Mutating a nanobody against an actinomycete N-acetyltransferase

The target, an N-acetyltransferase from Actinomycetes: MEPSSRASGVRLLHDDDRDRYVALDGDEVVGVLYYGDEPSEEPTVRDLRSTVVAPERNGEGIGSTLVRFALDDVRRRGLMARPTCWFVRGWIQRHRVYADLLAEPSRERTQADPDDERNETL

The starting nanobody, numbered sequentially along its chain: QVQLVESGGGLVQAGGSLRLSCAASGSTSSIDFMGWYRQAPGKQRDFLAVILSNGNADYADSVKGRFTISRDNAKNTAYLQMNSLKVEDTAVYYCAAIFFDDGSRSYWGQGTQVTVSS

Modelled complex:
């Protein structure tokens, strides 16, 4: 875990009214991770659906920071996660300490994801 | 478009309290974030606090525990309660309203002076 100073000047907030985690740099929103909850499952599953980073900020680690923030929040709340977002899936494969949060797949589609799109460097 | 007016600044003794207000008018539907910032003479502008429409807030470490941000969504107004003020809190305080829907757009108020005397 990072020390208390989160990524020099980028702040992470949970906007639960709009089902998103937000990265803010000063007065500028620089990244968002969108989700949807599936409360009919027990424990509730948070489906991490999409990670978007301002294109001019790609490669600064904002996407990775958002995913870590979201998964830490999922653990804190006693939820499970479903990595529908391909970036989140790849991230968890590289950070297996979070693999215990993965909900049983309801049958993840086996369709090919985009290959090495820019999102790998979010 | 969006106009922001800060108020509540003034002179206060060290250890005292002050409450700032920031009223937004104009096309104010869907303000995602409201925030407070400050700038002391010769210094860069510092982030202080930000609040989402759902009430979730975050603070700079230098003001945690002393400052509290809040907002009244019906009035499109943000507040900054500042307690235990120190001389180093002397600055012009600015409010910002931040919209996300079109790639992050922010609007700023004119600023209000806060002076803390020892």
């Amino acid at each position: 875990m990072e020390p208390s100073s989160r990524a020099s000047g980028v702040r992470l907030l949970h906007d639960d009214d709009r089902d998103r985690y937000v990265a803010l740099d000063g007065d500028e929103v620089v990244g968002v991770l969108y989700y949807g909850d599936e409360p009919s499952e027990e424990p509730t599953v948070r489906d991490l659906r999409s990670t978007v980073v301002a294109p001019e900020r790609n490669g600064e680690g904002i996407g990775s920071t958002l995913v870590r923030f979201a998964l830490d929040d999922v653990r804190r709340r006693g939820l499970m996660a479903r990595p529908t977002c391909w970036f989140v899936r790849g991230w968890i494969q590289r950070h297996r300490v979070y693999a215990d949060l993965l909900a049983e797949p309801s049958r993840e589609r086996t369709q090919a994801d985009p290959d090495d799109e820019r999102n790998e460097t979010l | 478009q969006v106009q922001l007016v800060e108020s509540g600044g003034g002179l206060v003794q060290a250890g005292g309290s002050l409450r700032l207000s920031c009223a937004a008018s104009g096309s104010t539907s869907s303000i995602d974030f409201m925030g407070w910032y400050r700038q002391a003479p010769g210094k860069q502008r510092d982030f202080l606090a930000v609040i989402l429409s759902n009430g979730n807030a975050d603070y700079a470490d230098s003001v945690k525990g002393r400052f509290t941000i809040s907002r009244d969504n019906a009035k499109n107004t943000a507040y900054l309660q500042m307690n235990s003020l120190k001389v180093e809190d002397t600055a012009v305080y600015y409010c910002a309203a931040i919209f996300f829907d079109d790639g992050s757009r922010s609007y700023w108020g004119q600023g209000t002076q806060v002076t803390v005397s020892s």

All structures and binding effects described here were computed, not measured.

The first design, D58K, was expected to be a weaker binder than the starting nanobody. D58, in CDR2, had formed a salt bridge with target R11, and the lysine variant could not be placed reliably on the target. Setting one positive charge against another was the likely problem. The start remained the working design.

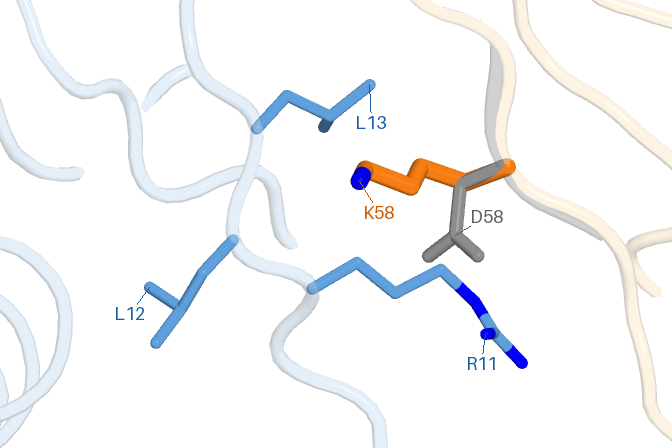
D58K laid onto the earlier pose near target R11, L12 and L13, with the old side chain gray, the new one orange and target residues blue. These views use one predicted model apiece and draw its polar contacts as dashes; the text counts only contacts that most of the models share.

F100L, in CDR3, was also predicted to weaken binding. The phenylalanine had rested against target V29 and V32, whereas the leucine design had no dependable binding mode. Leucine is hydrophobic too, but may have lacked the reach and flat face to cover those valines.

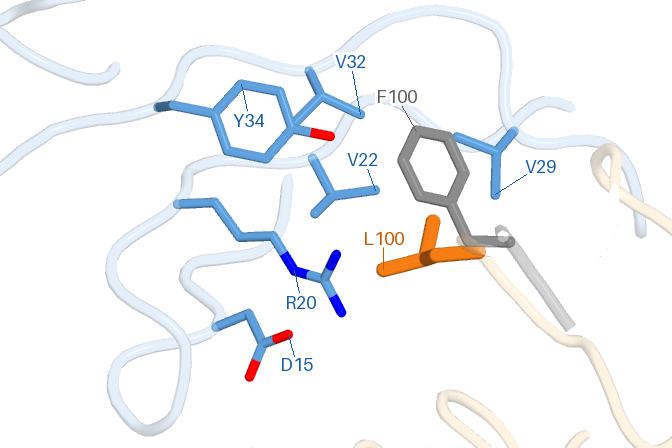
F100L with target R20, V22, V29 and V32.

L52Y+F100L gave another design expected to bind more weakly. L52, in CDR2, had lain against target L13 and D15, and no convincing complex emerged after the changes. Since F100L was unfavorable by itself, this said little about the tyrosine.

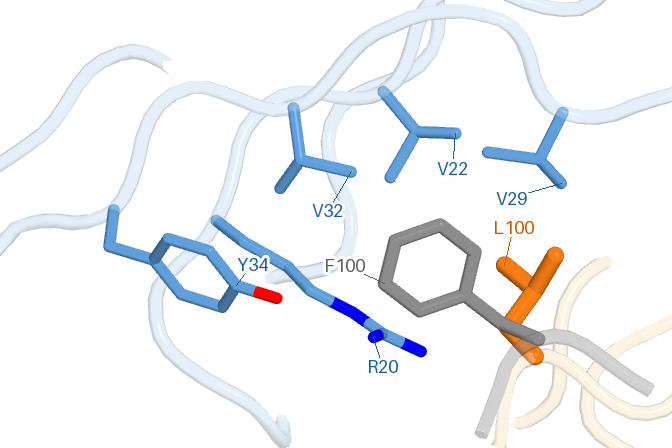
F100L laid onto the earlier pose near target V22, V29 and V32.

For N56Y+I98W, the expectation was a weaker binder. N56 in CDR2 had hydrogen-bonded to the backbone of target H14, and I98 in CDR3 had sat against target L24 and D27. Either large ring could have crowded its site, but the placement was too uncertain to tell.

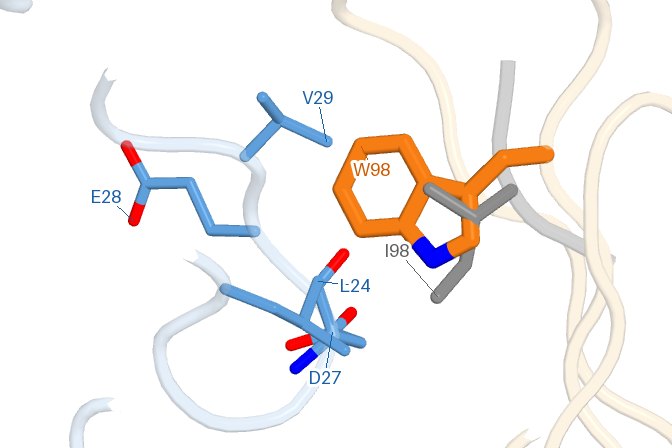
I98W laid onto the earlier pose near target L24, D27 and V29.

I98Y alone lowered the predicted affinity as well, and left the pose unresolved. With no second mutation to blame, it suggested that the space beside target L24 and D27 suited a compact aliphatic side chain better than a ring.

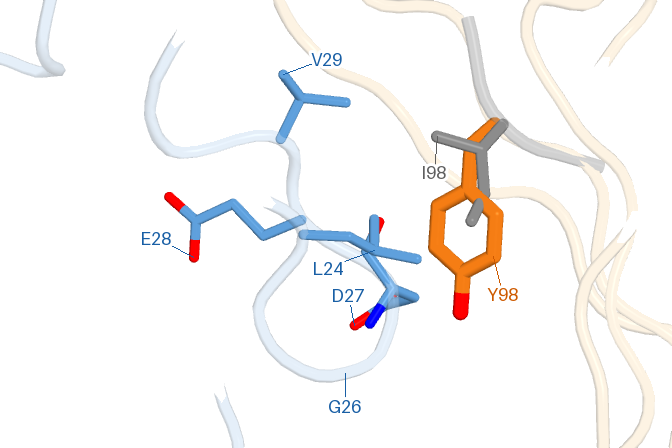
I98Y laid onto the earlier pose near target L24, G26 and D27.

S106R, in CDR3, was expected to make a weaker binder. The serine had nestled against target D27 and hydrogen-bonded to it. Arginine might seem a natural partner for an aspartate, but no trustworthy pose was found, perhaps because so long a side chain could not reproduce that short-range fit.

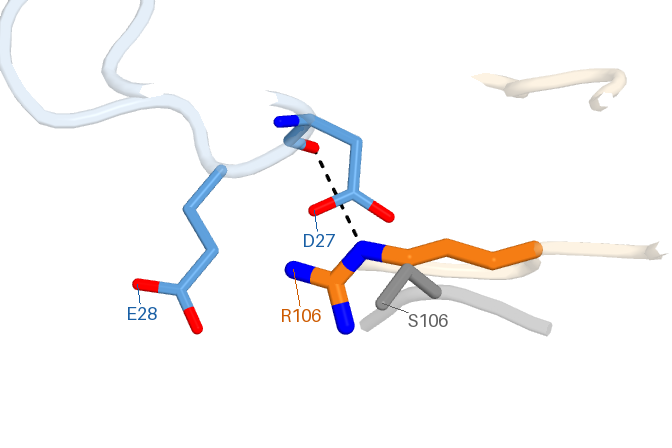
S106R with target D27 and E28.

With D58H, predicted binding again fell below the working design, and the nanobody's position was uncertain. Histidine is mostly neutral, so taken with the lysine result, this suggested that losing the salt bridge to target R11 was costly even without adding repulsion.

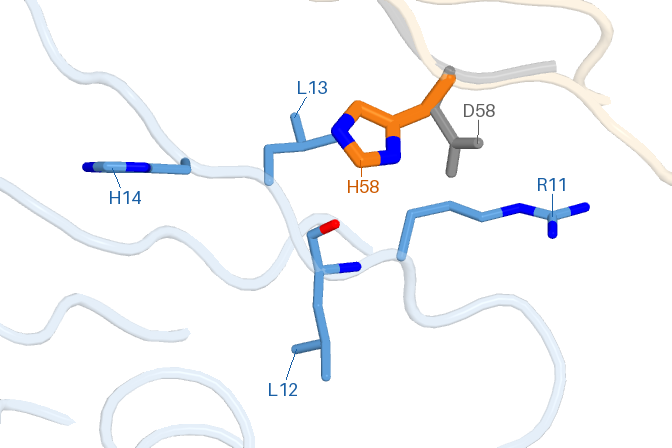
D58H with target R11, L12 and L13.

N56Y+A57V was expected to be a weaker binder too. It replaced both the asparagine that bonded to the backbone of target H14 and a CDR2 alanine that only grazed target L13. No reliable complex was obtained, and although both unfavorable N56Y designs shared the tyrosine, neither isolated it.

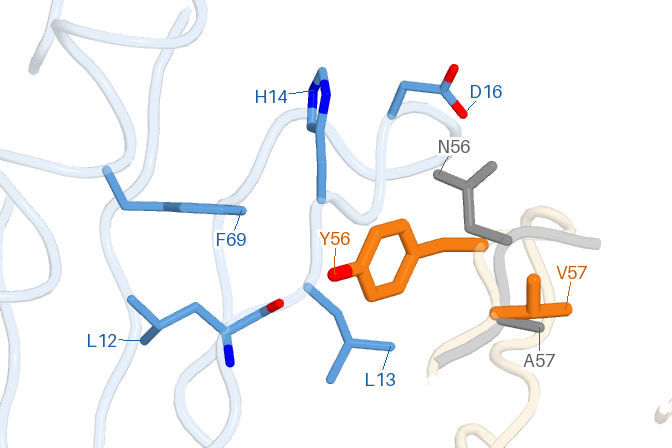
N56Y+A57V laid onto the earlier pose near target L13, H14 and D16.

S30T+L52I came out weaker in the prediction, without a settled pose. S30, in CDR1, had been at the fringe of target R18, while L52 had met target L13 and D15 directly. Both mutations added branching near the backbone, but their effects could not be separated.

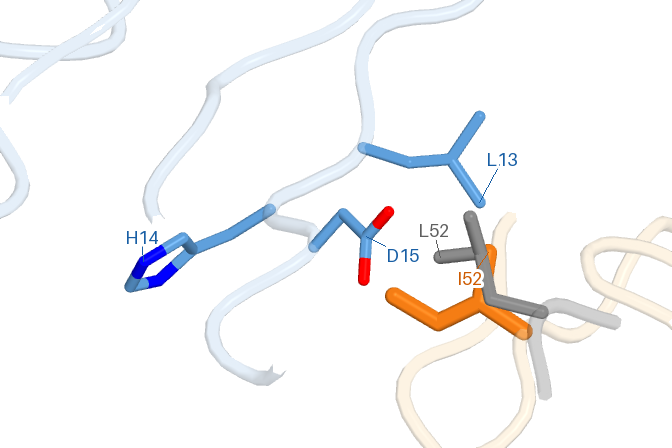
L52I with target L13, H14 and D15.

L52F yielded a design expected to bind less tightly, again with no credible placement. The side chain stayed hydrophobic, so the difficulty was probably shape: a rigid ring may not have fitted where leucine lay against target L13 and D15.

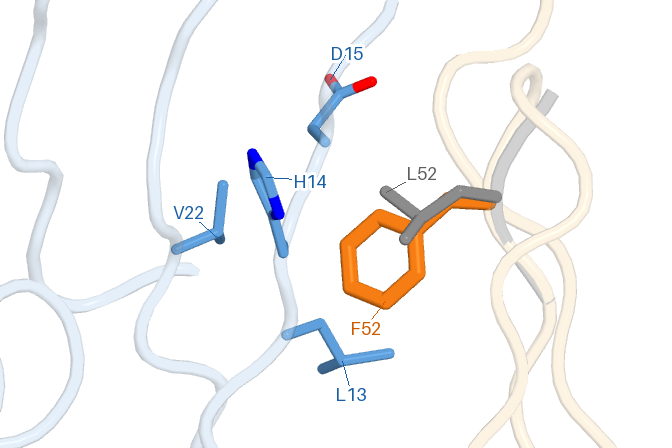
L52F laid onto the earlier pose near target L13, D15 and V22.

D32T, in CDR1, was predicted to be a weaker binder. Binder D32 had sat close to the like charge of target D15, but had also made salt bridges to target R18 and R20. The threonine design could not be positioned with confidence, suggesting that the attraction had outweighed the repulsion.

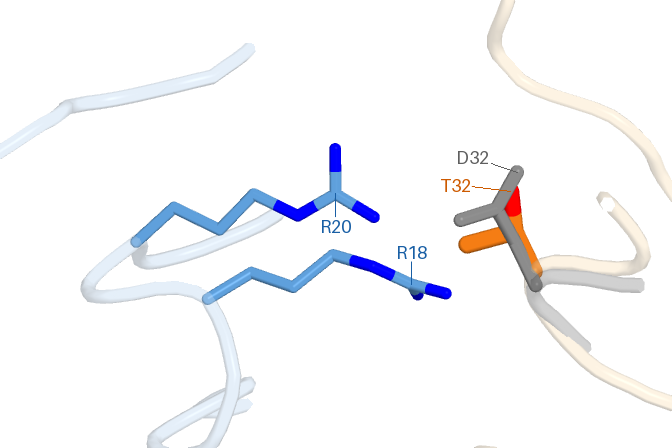
D32T laid onto the earlier pose near target R18 and R20.

F100Y was expected to be a far stronger binder and became the working design. Tyrosine kept the ring against target V29 and V32, and the binder's framework Y37 gained contact with target D27. Alongside the leucine result, this pointed to a preference for an aromatic residue. The added hydroxyl had no evident partner, however, so the contacts did not explain the size of the gain.

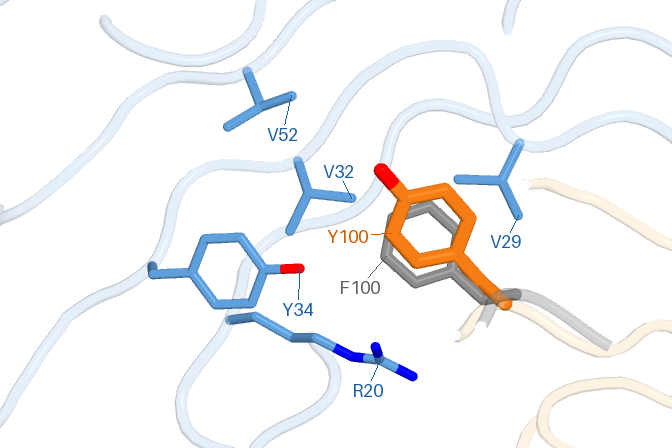
F100Y with target R20, V29, V32 and Y34.

On that background, L52V was expected to be a weaker binder. The shorter valine still reached target D15 but lost target L13. Binder F33 picked up contact with that leucine and binder S53 hydrogen-bonded to target D17, but these gains apparently did not compensate. The working design kept L52.

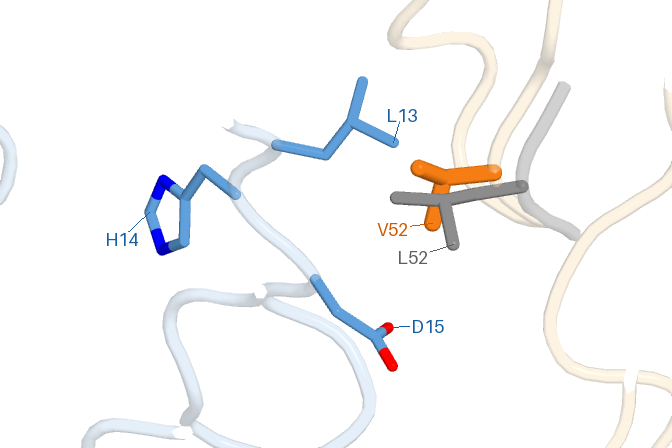
L52V with target L13, H14 and D15.

I98H brought a large drop in predicted affinity. Isoleucine had touched target D27, whereas histidine contacted target V29. Binder Y100 left target V29 and V32 for R18, and binder F33 traded target V22 for L24, while binder S53 again bonded to target D17. As with tyrosine, a ring at 98 seemed a poor fit, here probably because it displaced Y100 from the valines.

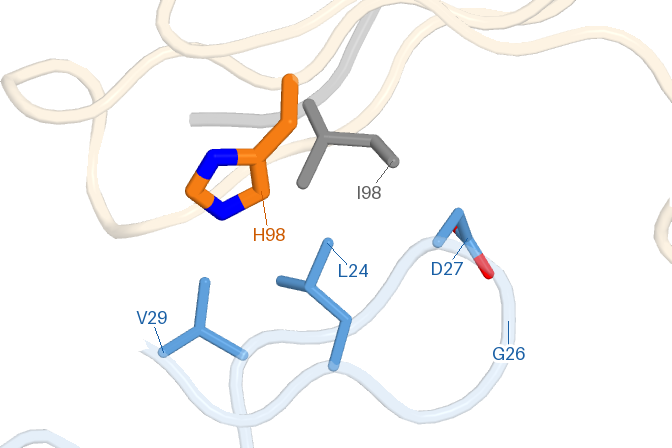
I98H with target L24, G26, D27 and V29.

F33L+L52V was expected to be a stronger binder, and both mutations joined F100Y in the working design. In CDR1, F33 had covered target V22 and V29; L33 lay against target L24 instead. Binder V52 now reached both L13 and D15 of the target. Binder Y100 gained a hydrogen bond to target D15 and contact with R20, and binder S53 bonded to target D17. In exchange, binder D32 lost its salt bridge to target R20, and binder N54 its hydrogen bond to target D16.

Because L52V alone had been unfavorable, F33L evidently made the difference, perhaps by leaving room for Y100 and CDR2 to settle in. F33L was never tried alone, so whether it needed the valine remained unknown.

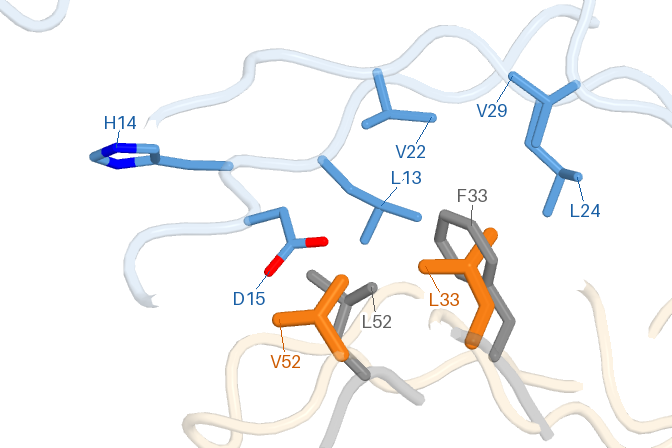
F33L+L52V with target L13, D15, V22, L24 and V29.

N56H+Y59D was expected to be a much weaker binder than this working design. Histidine touched target L13 in place of the asparagine's hydrogen bond to the backbone of target H14, and the whole pose shifted. At 59 in CDR2, aspartate retained the main-chain hydrogen bond to target R11, which needs no particular side chain. The lost bond at 56 was a plausible cause, though either mutation could have contributed.

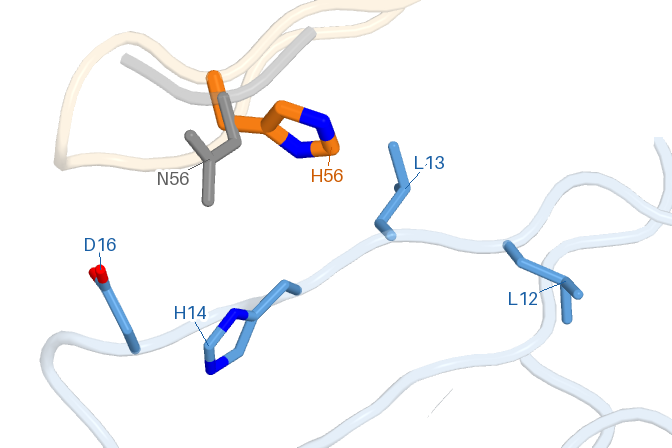
N56H with target L13, H14 and D16.

Y59Q+D101Y sharply reduced predicted binding and left no reliable pose. Binder Y59 had bonded to target R11 through its backbone, and D101 in CDR3 had only brushed target Y34. Those contacts did not account for so large a loss.

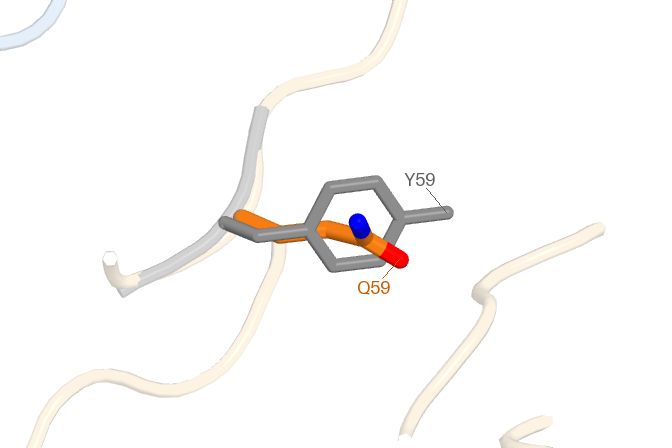
Y59Q laid onto the earlier pose, with no target residue close enough to be drawn.

N56R+Y100F was expected to be a far weaker binder, and its placement was uncertain. It removed the asparagine that bonded to the backbone of target H14, along with the hydroxyl that linked binder Y100 to target D15 while its ring lay among target R20, V22, V29 and V32. This agreed with the earlier preference for tyrosine, but the arginine could have shared the blame.

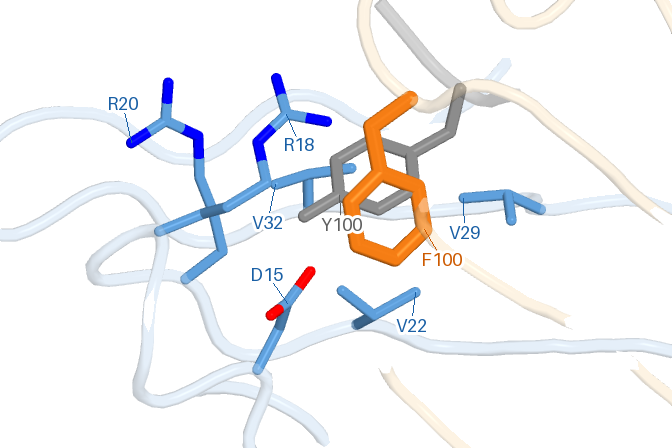
Y100F laid onto the earlier pose near target D15, R20, V22, V29 and V32.

N54S, in CDR2, produced a design expected to be a stronger binder, and was carried forward. In the working design, the asparagine had only skirted target H14, D16 and D17. Serine restored a hydrogen bond to target D16, presumably because its short side chain suited the new seating of the loop.

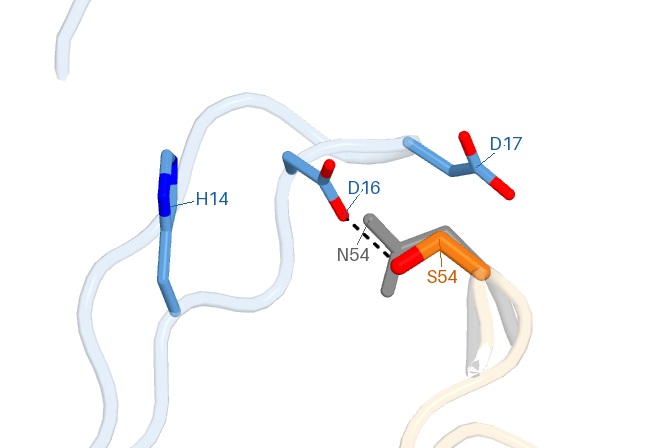
N54S with target H14, D16 and D17.

The best design overall was therefore F33L+L52V+N54S+F100Y. It had a confidently modelled interface and was expected to be a far stronger binder than the start.

Its sequence was: QVQLVESGGGLVQAGGSLRLSCAASGSTSSIDLMGWYRQAPGKQRDFLAVIVSSGNADYADSVKGRFTISRDNAKNTAYLQMNSLKVEDTAVYYCAAIFYDDGSRSYWGQGTQVTVSS

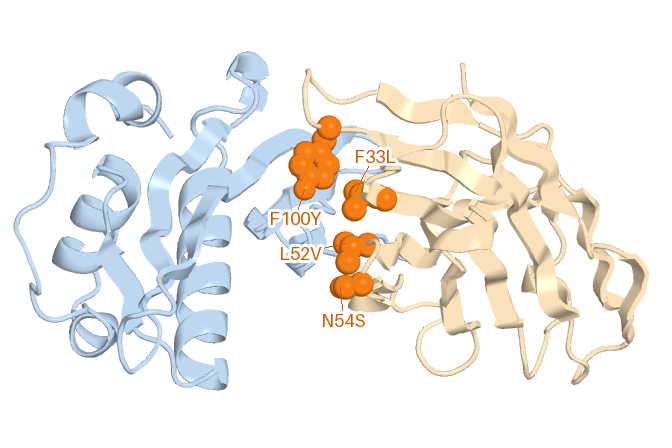
The final complex, with the target pale blue, the binder pale orange and side chains that differ from the start as orange spheres.

For this target, the predictions favored hydrophobic coverage of the exposed strands, bordered by well-matched polar contacts. Binder position 100 did best with tyrosine, its ring over target V22, V29 and V32 and its hydroxyl bonded to target D15. Around it, compact aliphatic residues were favored: binder L33 and V50 against target L24, V50 and V52 against target L13, and I98 beside target D27. The valine at 52 was favored only in company with L33.

At the edges, the predictions favored aspartates at binder positions 58 and 32, facing target R11 and R18; in the final model binder D101 also paired with R18. The target's acidic loops were met by small, neutral hydrogen-bonding residues, with binder S53 at D17, S54 and N56 at D16, and S106 at D27. Binder N56 also held the backbone of target H14, and every design that replaced it was predicted to be weaker, though always with a second mutation present. The changes to avoid, on these predictions, were rings at binder positions 52 and 98, leucine at 100, arginine at 106, and loss of the acid at 32 or 58.